# Shaping a nanobody against an MmcQ/YjbR family protein

The surface covered by this nanobody was a largely helical patch on an MmcQ/YjbR family DNA-binding protein from Corynebacterium, where acidic side chains lay among leucines, valines and arginines. All structures and outcomes here were computed, not measured.

Target: MSLSPSLHSLVRDVALQQANAEEMPFAGTWEAFKVKGKWFALLGMLNGKQILNVKVDPFEGERLRETYRGITPGYHMNKRHWITITEGEDVPAELVKELVVDSYRLVSGL

Starting nanobody: QVQLQESGGGLVQPGGSLRLSCAASGTNSYLFPAGWYRQAPGKERELVASISVMSRLEYAESVEGRFTISRDNVKNTLYLQMNSLKPEDTAMYYCRDNIRKSWGQGTQVTVSS

Structure prediction before any mutation:
């Protein structure tokens, strides 16, 4: 029994709380979350670790990558508008939640 | 590691305005999501306004339309512009780094005739 949720479990919970969010399988073992037909969060694996891709404003994405070792340019995504968060690094759960919500709002236009 | 210092409080008449500032300093002091909270005597601390990583704004219903939160990413400073102040806005106002869960020491706002 885990004392804290995994990155994927945390993200899944937050993403599905967003209005009209839809979860679907993507590219084999990945999961995608969409609103209005557009991705706002993707869950995958890289080098044995759970990862999350979210959409960001390029300016804020740059600041995040400068501040957190666990935040890198979007894996398999547009590098200016997407970042990758890697589980087990320096990224707090609260920031992960904020990034998912903000990505949803960017994509949905809210 | 992040130190937060509020300023700008004071005594003001109903209908007046104040601008609060919260300067962040220390290692990695960039204020990604942050907020203003307030606590009146005998009441619990409550959210007044928050700003997310990508500048999404949220306001308590009691202050919406009157207060504006903003952030200066160069100065690592959070602001709260408070207009049309009312006696019920009287409280100690606190800045919070919502990731590190760090609080400032507060600045008193008193709205009285």
């Amino acid at each position: 029994m885990s004392l804290s949720p995994s990155l994927h479990s945390l993200v899944r919970d937050v993403a599905l709380q967003q209005a009209n969010a839809e979860e679907m399988p993507f590219a084999g073992t990945w999961e995608a979350f969409k609103v209005k037909g557009k991705w706002f969060a993707l869950l995958g694996m890289l080098n044995g670790k759970q990862i999350l891709n979210v959409k960001v404003d390029p300016f804020e994405g740059e600041r995040l990558r400068e501040t957190y070792r666990g935040i890198t340019p979007g894996y398999h995504m547009n590098k200016r508008h997407w970042i990758t968060i890697t589980e087990g690094e320096d990224v707090p759960a609260e920031l992960v939640k904020e990034l998912v919500v903000d990505s949803y709002r960017l994509v949905s236009g809210l | 590691q992040v130190q937060l210092q509020e300023s700008g409080g004071g005594l003001v008449q109903p209908g007046g305005s104040l601008r609060l500032s919260c300067a962040a300093s220390g290692t990695n002091s960039y204020l990604f999501p942050a907020g203003w909270y307030r606590q009146a005597p005998g009441k619990e601390r409550e959210l007044v306004a928050s700003i997310s990583v990508m500048s999404r704004l949220e306001y308590a219903e009691s202050v919406e339309g009157r207060f504006t939160i903003s952030r200066d990413n160069v100065k690592n400073t959070l602001y709260l512009q408070m207009n049309s102040l009312k006696p019920e806005d009287t409280a100690m106002y606190y800045c919070r780094d919502n990731i590190r869960k760090s609080w400032g020491q507060g600045t008193q706002v008193t709205v009285s005739s």

Numbering runs sequentially along each chain, without an antibody scheme. Substitutions were always in the binder, and each variant was built on and compared with the current lead, initially the starting nanobody.

## Phe32His, Ser52Glu and Met54Leu

In CDR1, Phe32 rested against target Arg63, Leu64, Thr67 and Tyr68. In CDR2, Ser52 and the Met54 backbone hydrogen-bonded to target Asp102, while Met54 also touched Val56 and Glu60. Together, the substitutions appeared to disfavor binding strongly in the model. No reliable pose emerged, perhaps partly because Glu52 brought negative charge toward Asp102.

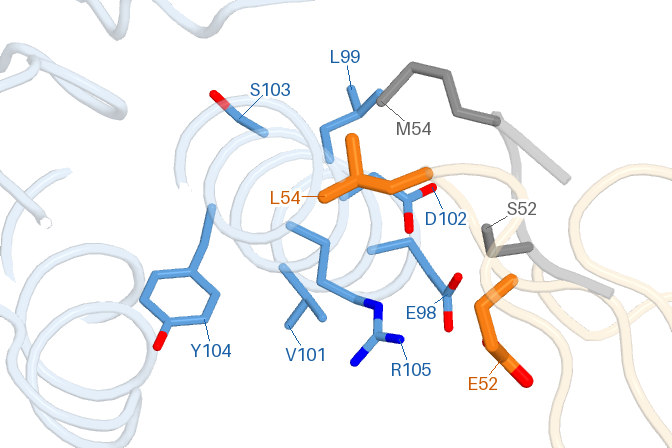
Met54Leu and Ser52Glu, overlaid on the earlier pose near target Glu98 and Asp102, with old side chains gray, new ones orange and target residues blue. Throughout, dashed lines are the polar contacts of just the one model drawn; the text follows the consensus of the predictions, so the two can differ.

## Asn28Ile, Ser52Ile and Ile99Leu

Asn28 touched target Thr67, Ser52 bonded to Asp102, and Ile99 in CDR3 lay against target Pro92, Glu94 and Leu95. The variant was predicted to be far inferior to the current lead. Its placement was uncertain, though isoleucine could not have replaced serine's side-chain hydrogen bond.

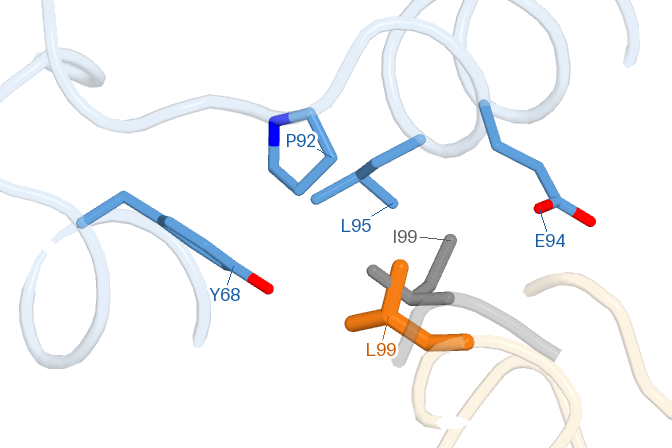
Ile99Leu near target Pro92, Glu94 and Leu95.

## Tyr30Gln, Pro33His and Arg56Glu

Tyr30 hydrogen-bonded to target Glu60 and touched Arg63, Pro33 met target Glu98, and Arg56 formed salt bridges with Glu98 and Asp102. Predicted affinity declined sharply. There was no dependable pose, but reversing a charge beside two carboxylates plausibly contributed.

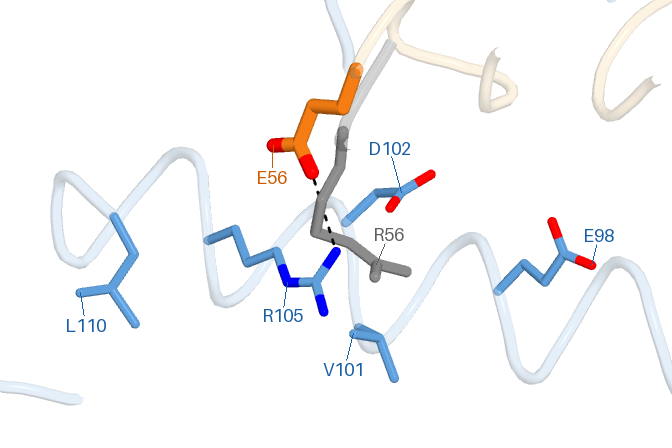
Arg56Glu near target Glu98, Asp102 and Arg105.

## Pro33Ser

Pro33, in CDR1, leaned on target Glu98. With serine there, computed affinity increased, and this variant became the current lead. Ser33 and the binder's Val53 backbone both hydrogen-bonded to Glu98. Binder Met54 reached target Asp57 and binder Arg56 reached Val101, while Val53 left Leu64. Removing proline's rigid ring may have let the loops settle.

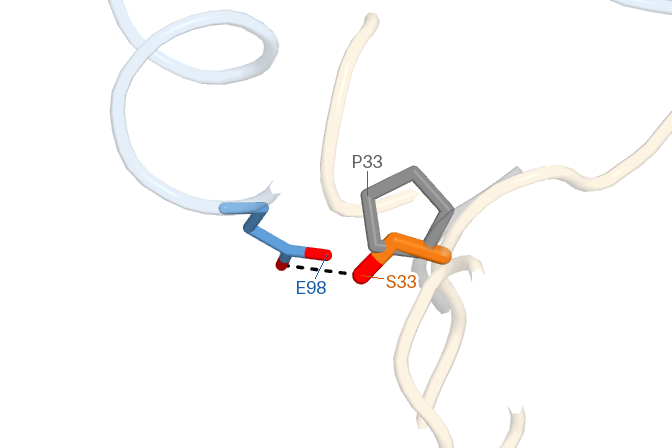
Pro33Ser beside target Glu98.

## Phe32Met, Val53Pro and Met54Tyr

Phe32 covered the patch around target Leu64, while the Val53 and Met54 backbones both bonded to target Asp102. Following these substitutions, modelled binding was greatly reduced. The complex could not be placed reliably. Proline lacks a backbone NH, which may have disrupted the bonding to Asp102.

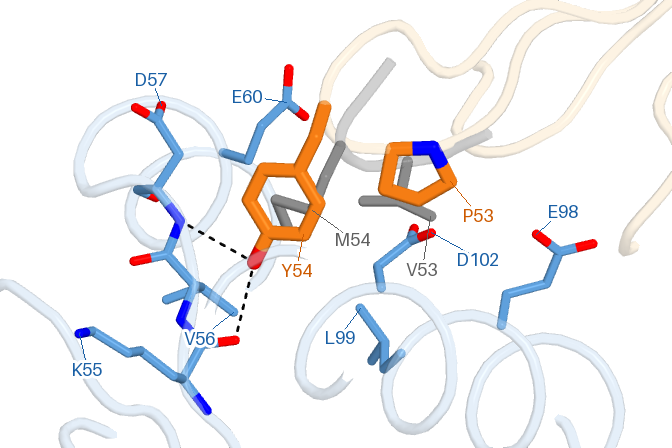
Met54Tyr and Val53Pro near target Val56, Glu60 and Asp102.

## Phe32Arg, Ser33Thr and Arg56Tyr

Phe32 adjoined target Arg63, Ser33 bonded to Glu98, and Arg56 paired with Asp102. This combination appeared highly unfavorable for predicted binding. No trustworthy pose resulted. Arginine probably suited the partly nonpolar patch beside Arg63 poorly, and tyrosine could not form a salt bridge.

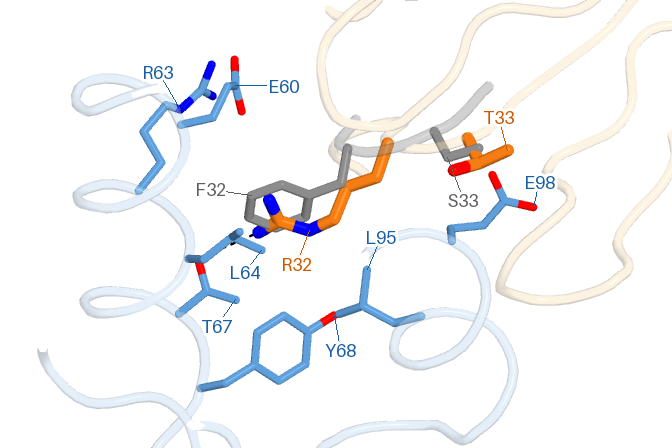
Phe32Arg and Ser33Thr near target Arg63, Leu64 and Glu98.

## Ser33Arg, Ser52Arg and Val53Tyr

Ser33 bonded to target Glu98, Ser52 to Asp102, and the Val53 backbone to both. The model placed this variant far below the current lead. Arg33 formed salt bridges with target Glu60, Glu98 and Asp102, and Arg52 with Glu98. Tyr53 reached target Asp57 and Leu106, but binder Met54 lost Val56 and Glu60, and Tyr30 lost its Glu60 bond. Three larger side chains may have crowded out existing contacts.

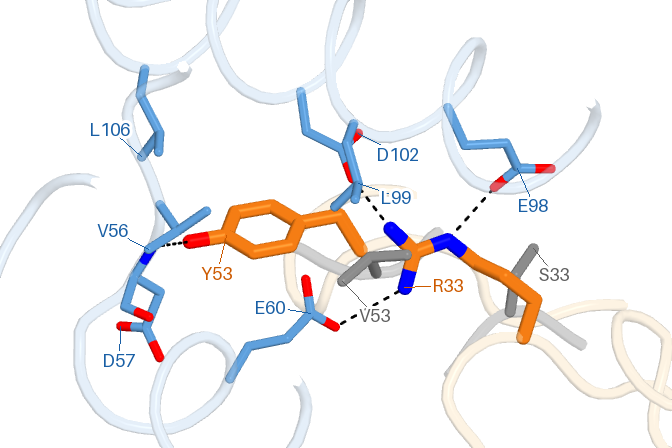
Val53Tyr and Ser33Arg near target Asp57, Glu60, Glu98 and Asp102.

## Tyr30Arg, Phe32Gln and Arg56Gln

Tyr30 and Phe32 both touched target Arg63, and Arg56 paired with Asp102. Expected affinity fell steeply. With the pose unresolved, the loss of two aromatic rings and a salt bridge offered only a tentative explanation.

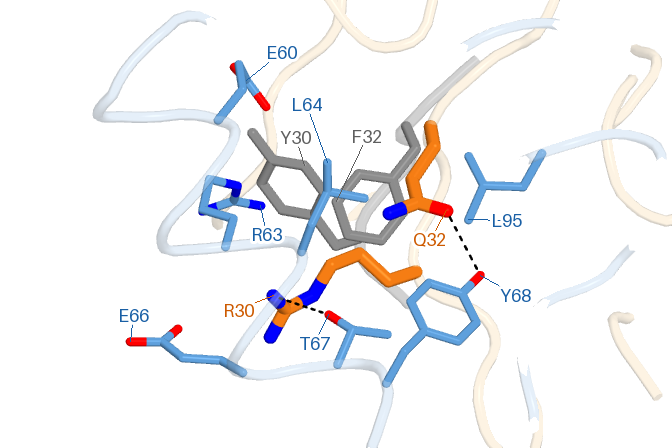
Phe32Gln and Tyr30Arg near target Glu60, Arg63 and Tyr68.

## Tyr30Arg, Met54His and Arg56Thr

Tyr30 bonded to target Glu60, Met54 lay along Val56 and Asp57, and Arg56 touched Val101 and Arg105. Relative to the current lead, computed affinity decreased greatly. No credible pose was found, and the cause could not be assigned to one substitution.

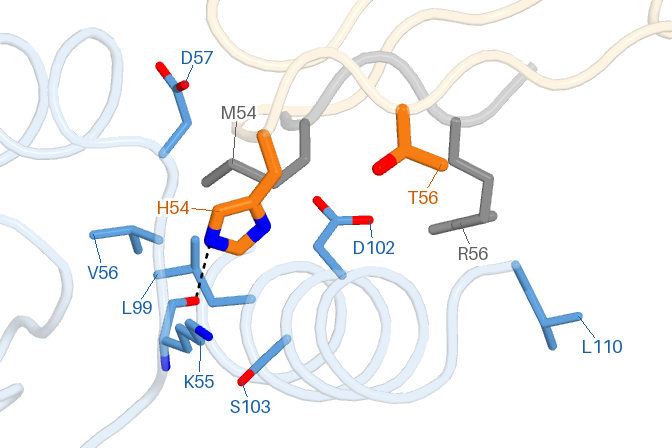
Met54His and Arg56Thr near target Val56, Asp57 and Asp102.

## Ser52Arg, Ser55Gly and Arg100Leu

Ser52 bonded to target Asp102, whereas Ser55 and Arg100 made no persistent contact. Predicted binding was enhanced, and all three substitutions were carried forward. Arg52 formed a salt bridge with target Glu98, and framework Arg71 formed one with Glu60, although Val53 lost its backbone bonds. Gly55 and Leu100 stayed off the target. Charge complementarity plausibly helped, but no variant isolated Arg52.

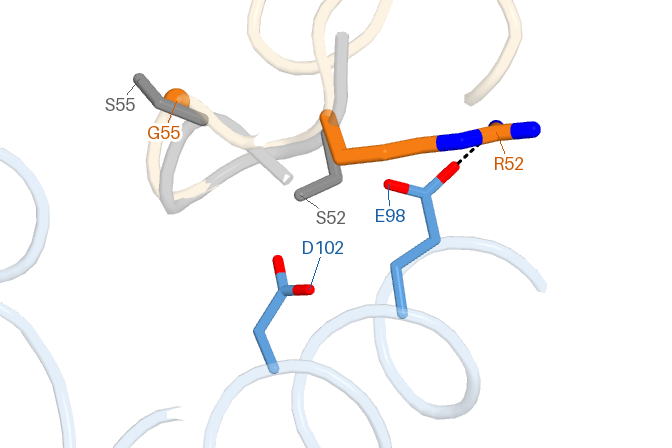
Ser52Arg and Ser55Gly near target Glu98 and Asp102.

## Asn28Leu

Asn28 only grazed target Thr67. Taken on its own, the substitution appeared binding-neutral in the model and was not kept. Leu28 made equally faint contact, suggesting that this peripheral position contributed little.

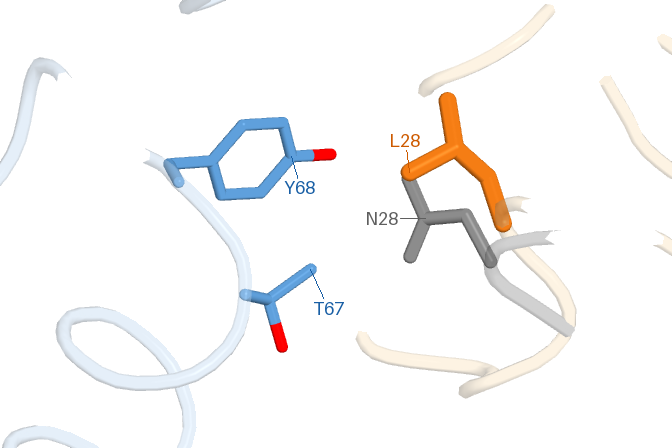
Asn28Leu near target Thr67 and Tyr68.

## Phe32Trp, Val53Met and Ile99Val

Phe32 covered the Leu64 patch, Val53 touched target Glu98, and Ile99 met Pro92, Leu95 and Glu98. The variant was computed to be much weaker than the current lead. Trp32 added target Leu95 and a hydrogen bond to Tyr68, Met53 added Leu64 and Leu99, and Val99 lost Glu98. Binder Met54 lost Val56, Glu60 and its Asp102 bond, so the extra bulk may have displaced CDR2.

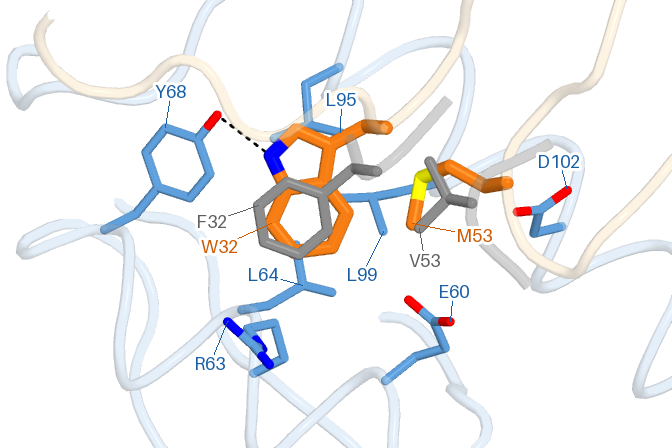
Phe32Trp and Val53Met near target Leu64, Tyr68 and Leu99.

## Tyr30Phe, Phe32Leu and Ser33Gly

Tyr30 now just brushed target Arg63, Phe32 held its usual patch, and Ser33 bonded to Glu98. Modelled affinity declined markedly. Phe30 touched target Thr67, Gly33 scarcely met Glu98, and Leu32 retained only Tyr68. Binder Arg52 gained a salt bridge with Asp102, but the reduced packing at position 32 probably outweighed it.

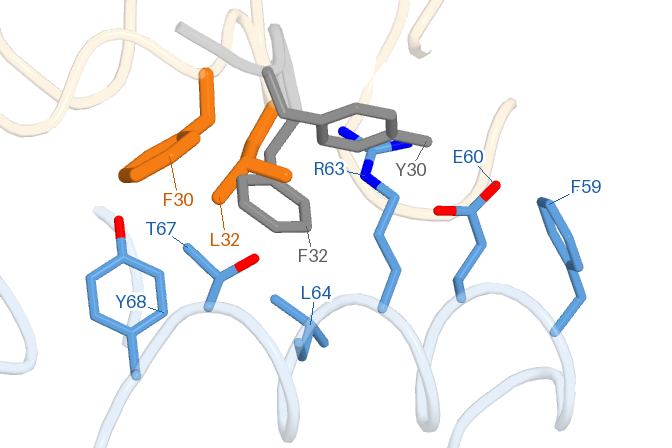
Phe32Leu and Tyr30Phe near target Arg63, Leu64, Thr67 and Tyr68.

## Met54His

Met54 lay against target Val56, Asp57, Glu60 and Asp102, bonding to the last through its backbone. Predicted affinity decreased sharply with this single substitution. His54 kept the same neighbors and also bonded to Asp102, though no longer through the backbone. The contacts hardly explained so large a loss, but a rigid, polar ring may have fitted less well than flexible methionine.

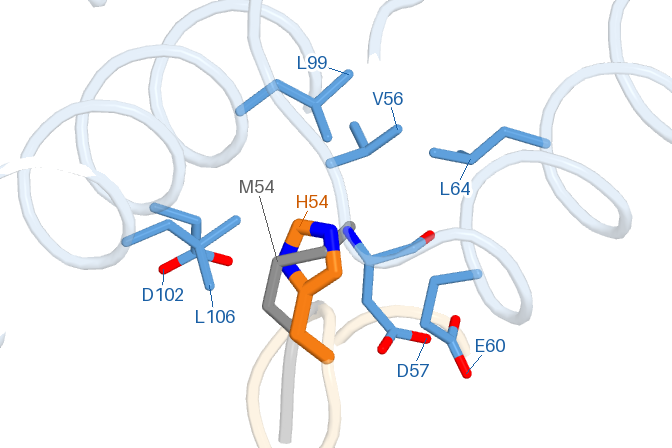
Met54His near target Val56, Asp57, Glu60 and Asp102.

## Tyr30Ser, Leu31Ile and Glu58Asp

Tyr30 brushed target Arg63, and neither Leu31 nor Glu58 made lasting contact. Computed binding was enhanced, making this variant the current lead. Ser30 skimmed target Arg63 and Thr67, the Ile31 backbone hydrogen-bonded to Arg63, and Asp58 stayed clear. Binder Arg52 now paired with both Glu98 and Asp102, despite approaching target Arg105. CDR1 may have seated better, though the individual contributions remained unknown.

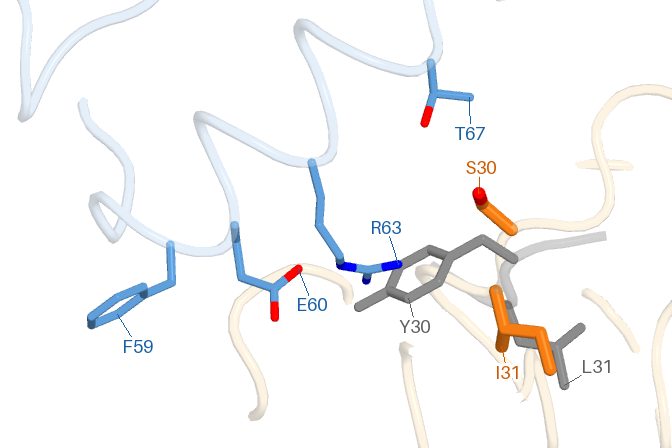
Tyr30Ser and Leu31Ile near target Glu60, Arg63 and Thr67.

## Arg52Asp, Met54Gly and Arg56Tyr

Arg52 bridged target Glu98 and Asp102, Met54 now also reached Leu106, and Arg56 touched Arg105 and bonded to the Leu110 backbone. Together, these substitutions appeared to disfavor binding heavily in the model. The pose was indeterminate. Aspartate probably repelled the acidic pair, and glycine offered no side chain for packing.

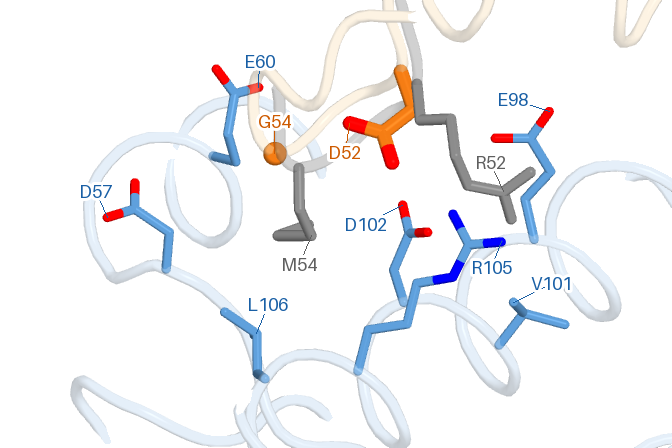
Met54Gly and Arg52Asp, overlaid on the earlier pose near target Glu60, Glu98 and Asp102.

## Ser33Gly

Ser33 hydrogen-bonded to target Glu98. With glycine, predicted binding was on par with the current lead, which was retained. Gly33 hardly touched Glu98, and binder Arg52 lost its salt bridge there. Both interactions therefore seemed dispensable in this setting, and the earlier gain from serine may have come mainly from removing proline.

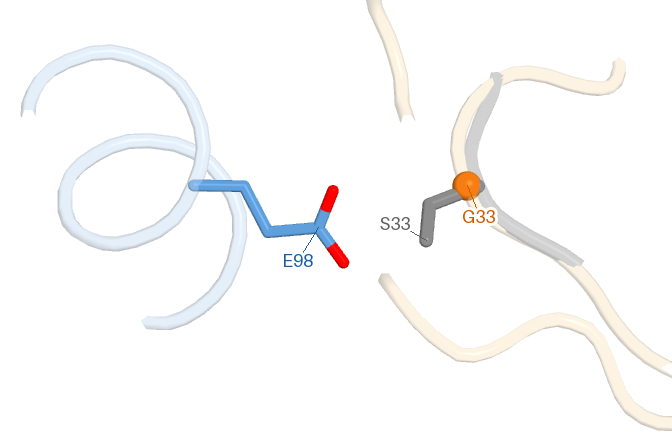
Ser33Gly beside target Glu98.

## The final design and what the target wants

The best design came from the Tyr30Ser, Leu31Ile and Glu58Asp variant, which also carried Pro33Ser, Ser52Arg, Ser55Gly and Arg100Leu. It was predicted to bind far better than the starting nanobody, with a confidently modelled interface.

Final nanobody: QVQLQESGGGLVQPGGSLRLSCAASGTNSSIFSAGWYRQAPGKERELVASIRVMGRLDYAESVEGRFTISRDNVKNTLYLQMNSLKPEDTAMYYCRDNILKSWGQGTQVTVSS

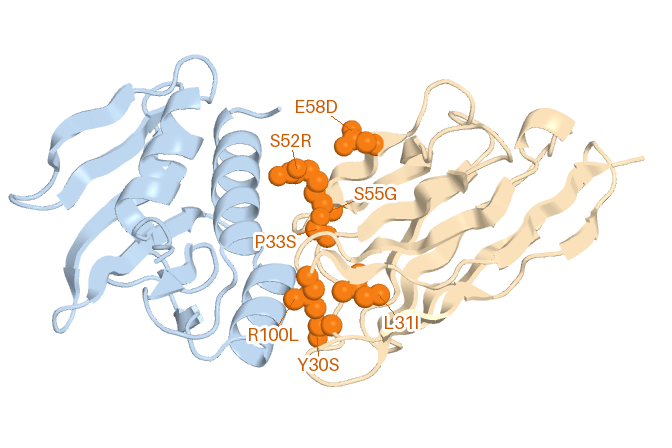
The final complex, with the target pale blue, the binder pale orange and side chains differing from the start as orange spheres.

The predictions favored flexible, nonpolar methionine at binder position 54, lying between target Val56 and Leu106 with its backbone bonded to Asp102. They also favored phenylalanine at 32, over target Leu64 and Tyr68, although it was only ever replaced alongside other residues. Position 33 suited a small residue, serine or glycine, and the best designs placed arginine at 52, facing the acidic helix. Binder Val53, Arg56 and Ile99 supplied further packing but were never tested singly, while Arg71 and Lys101 paired with target Glu60 and Glu94.

The predictions argued against histidine at 54 and, less directly, against acidic residues at 52 or 56 and extra bulk at 32 or 53. Added contacts did not appear to pay when Met54 lost its own.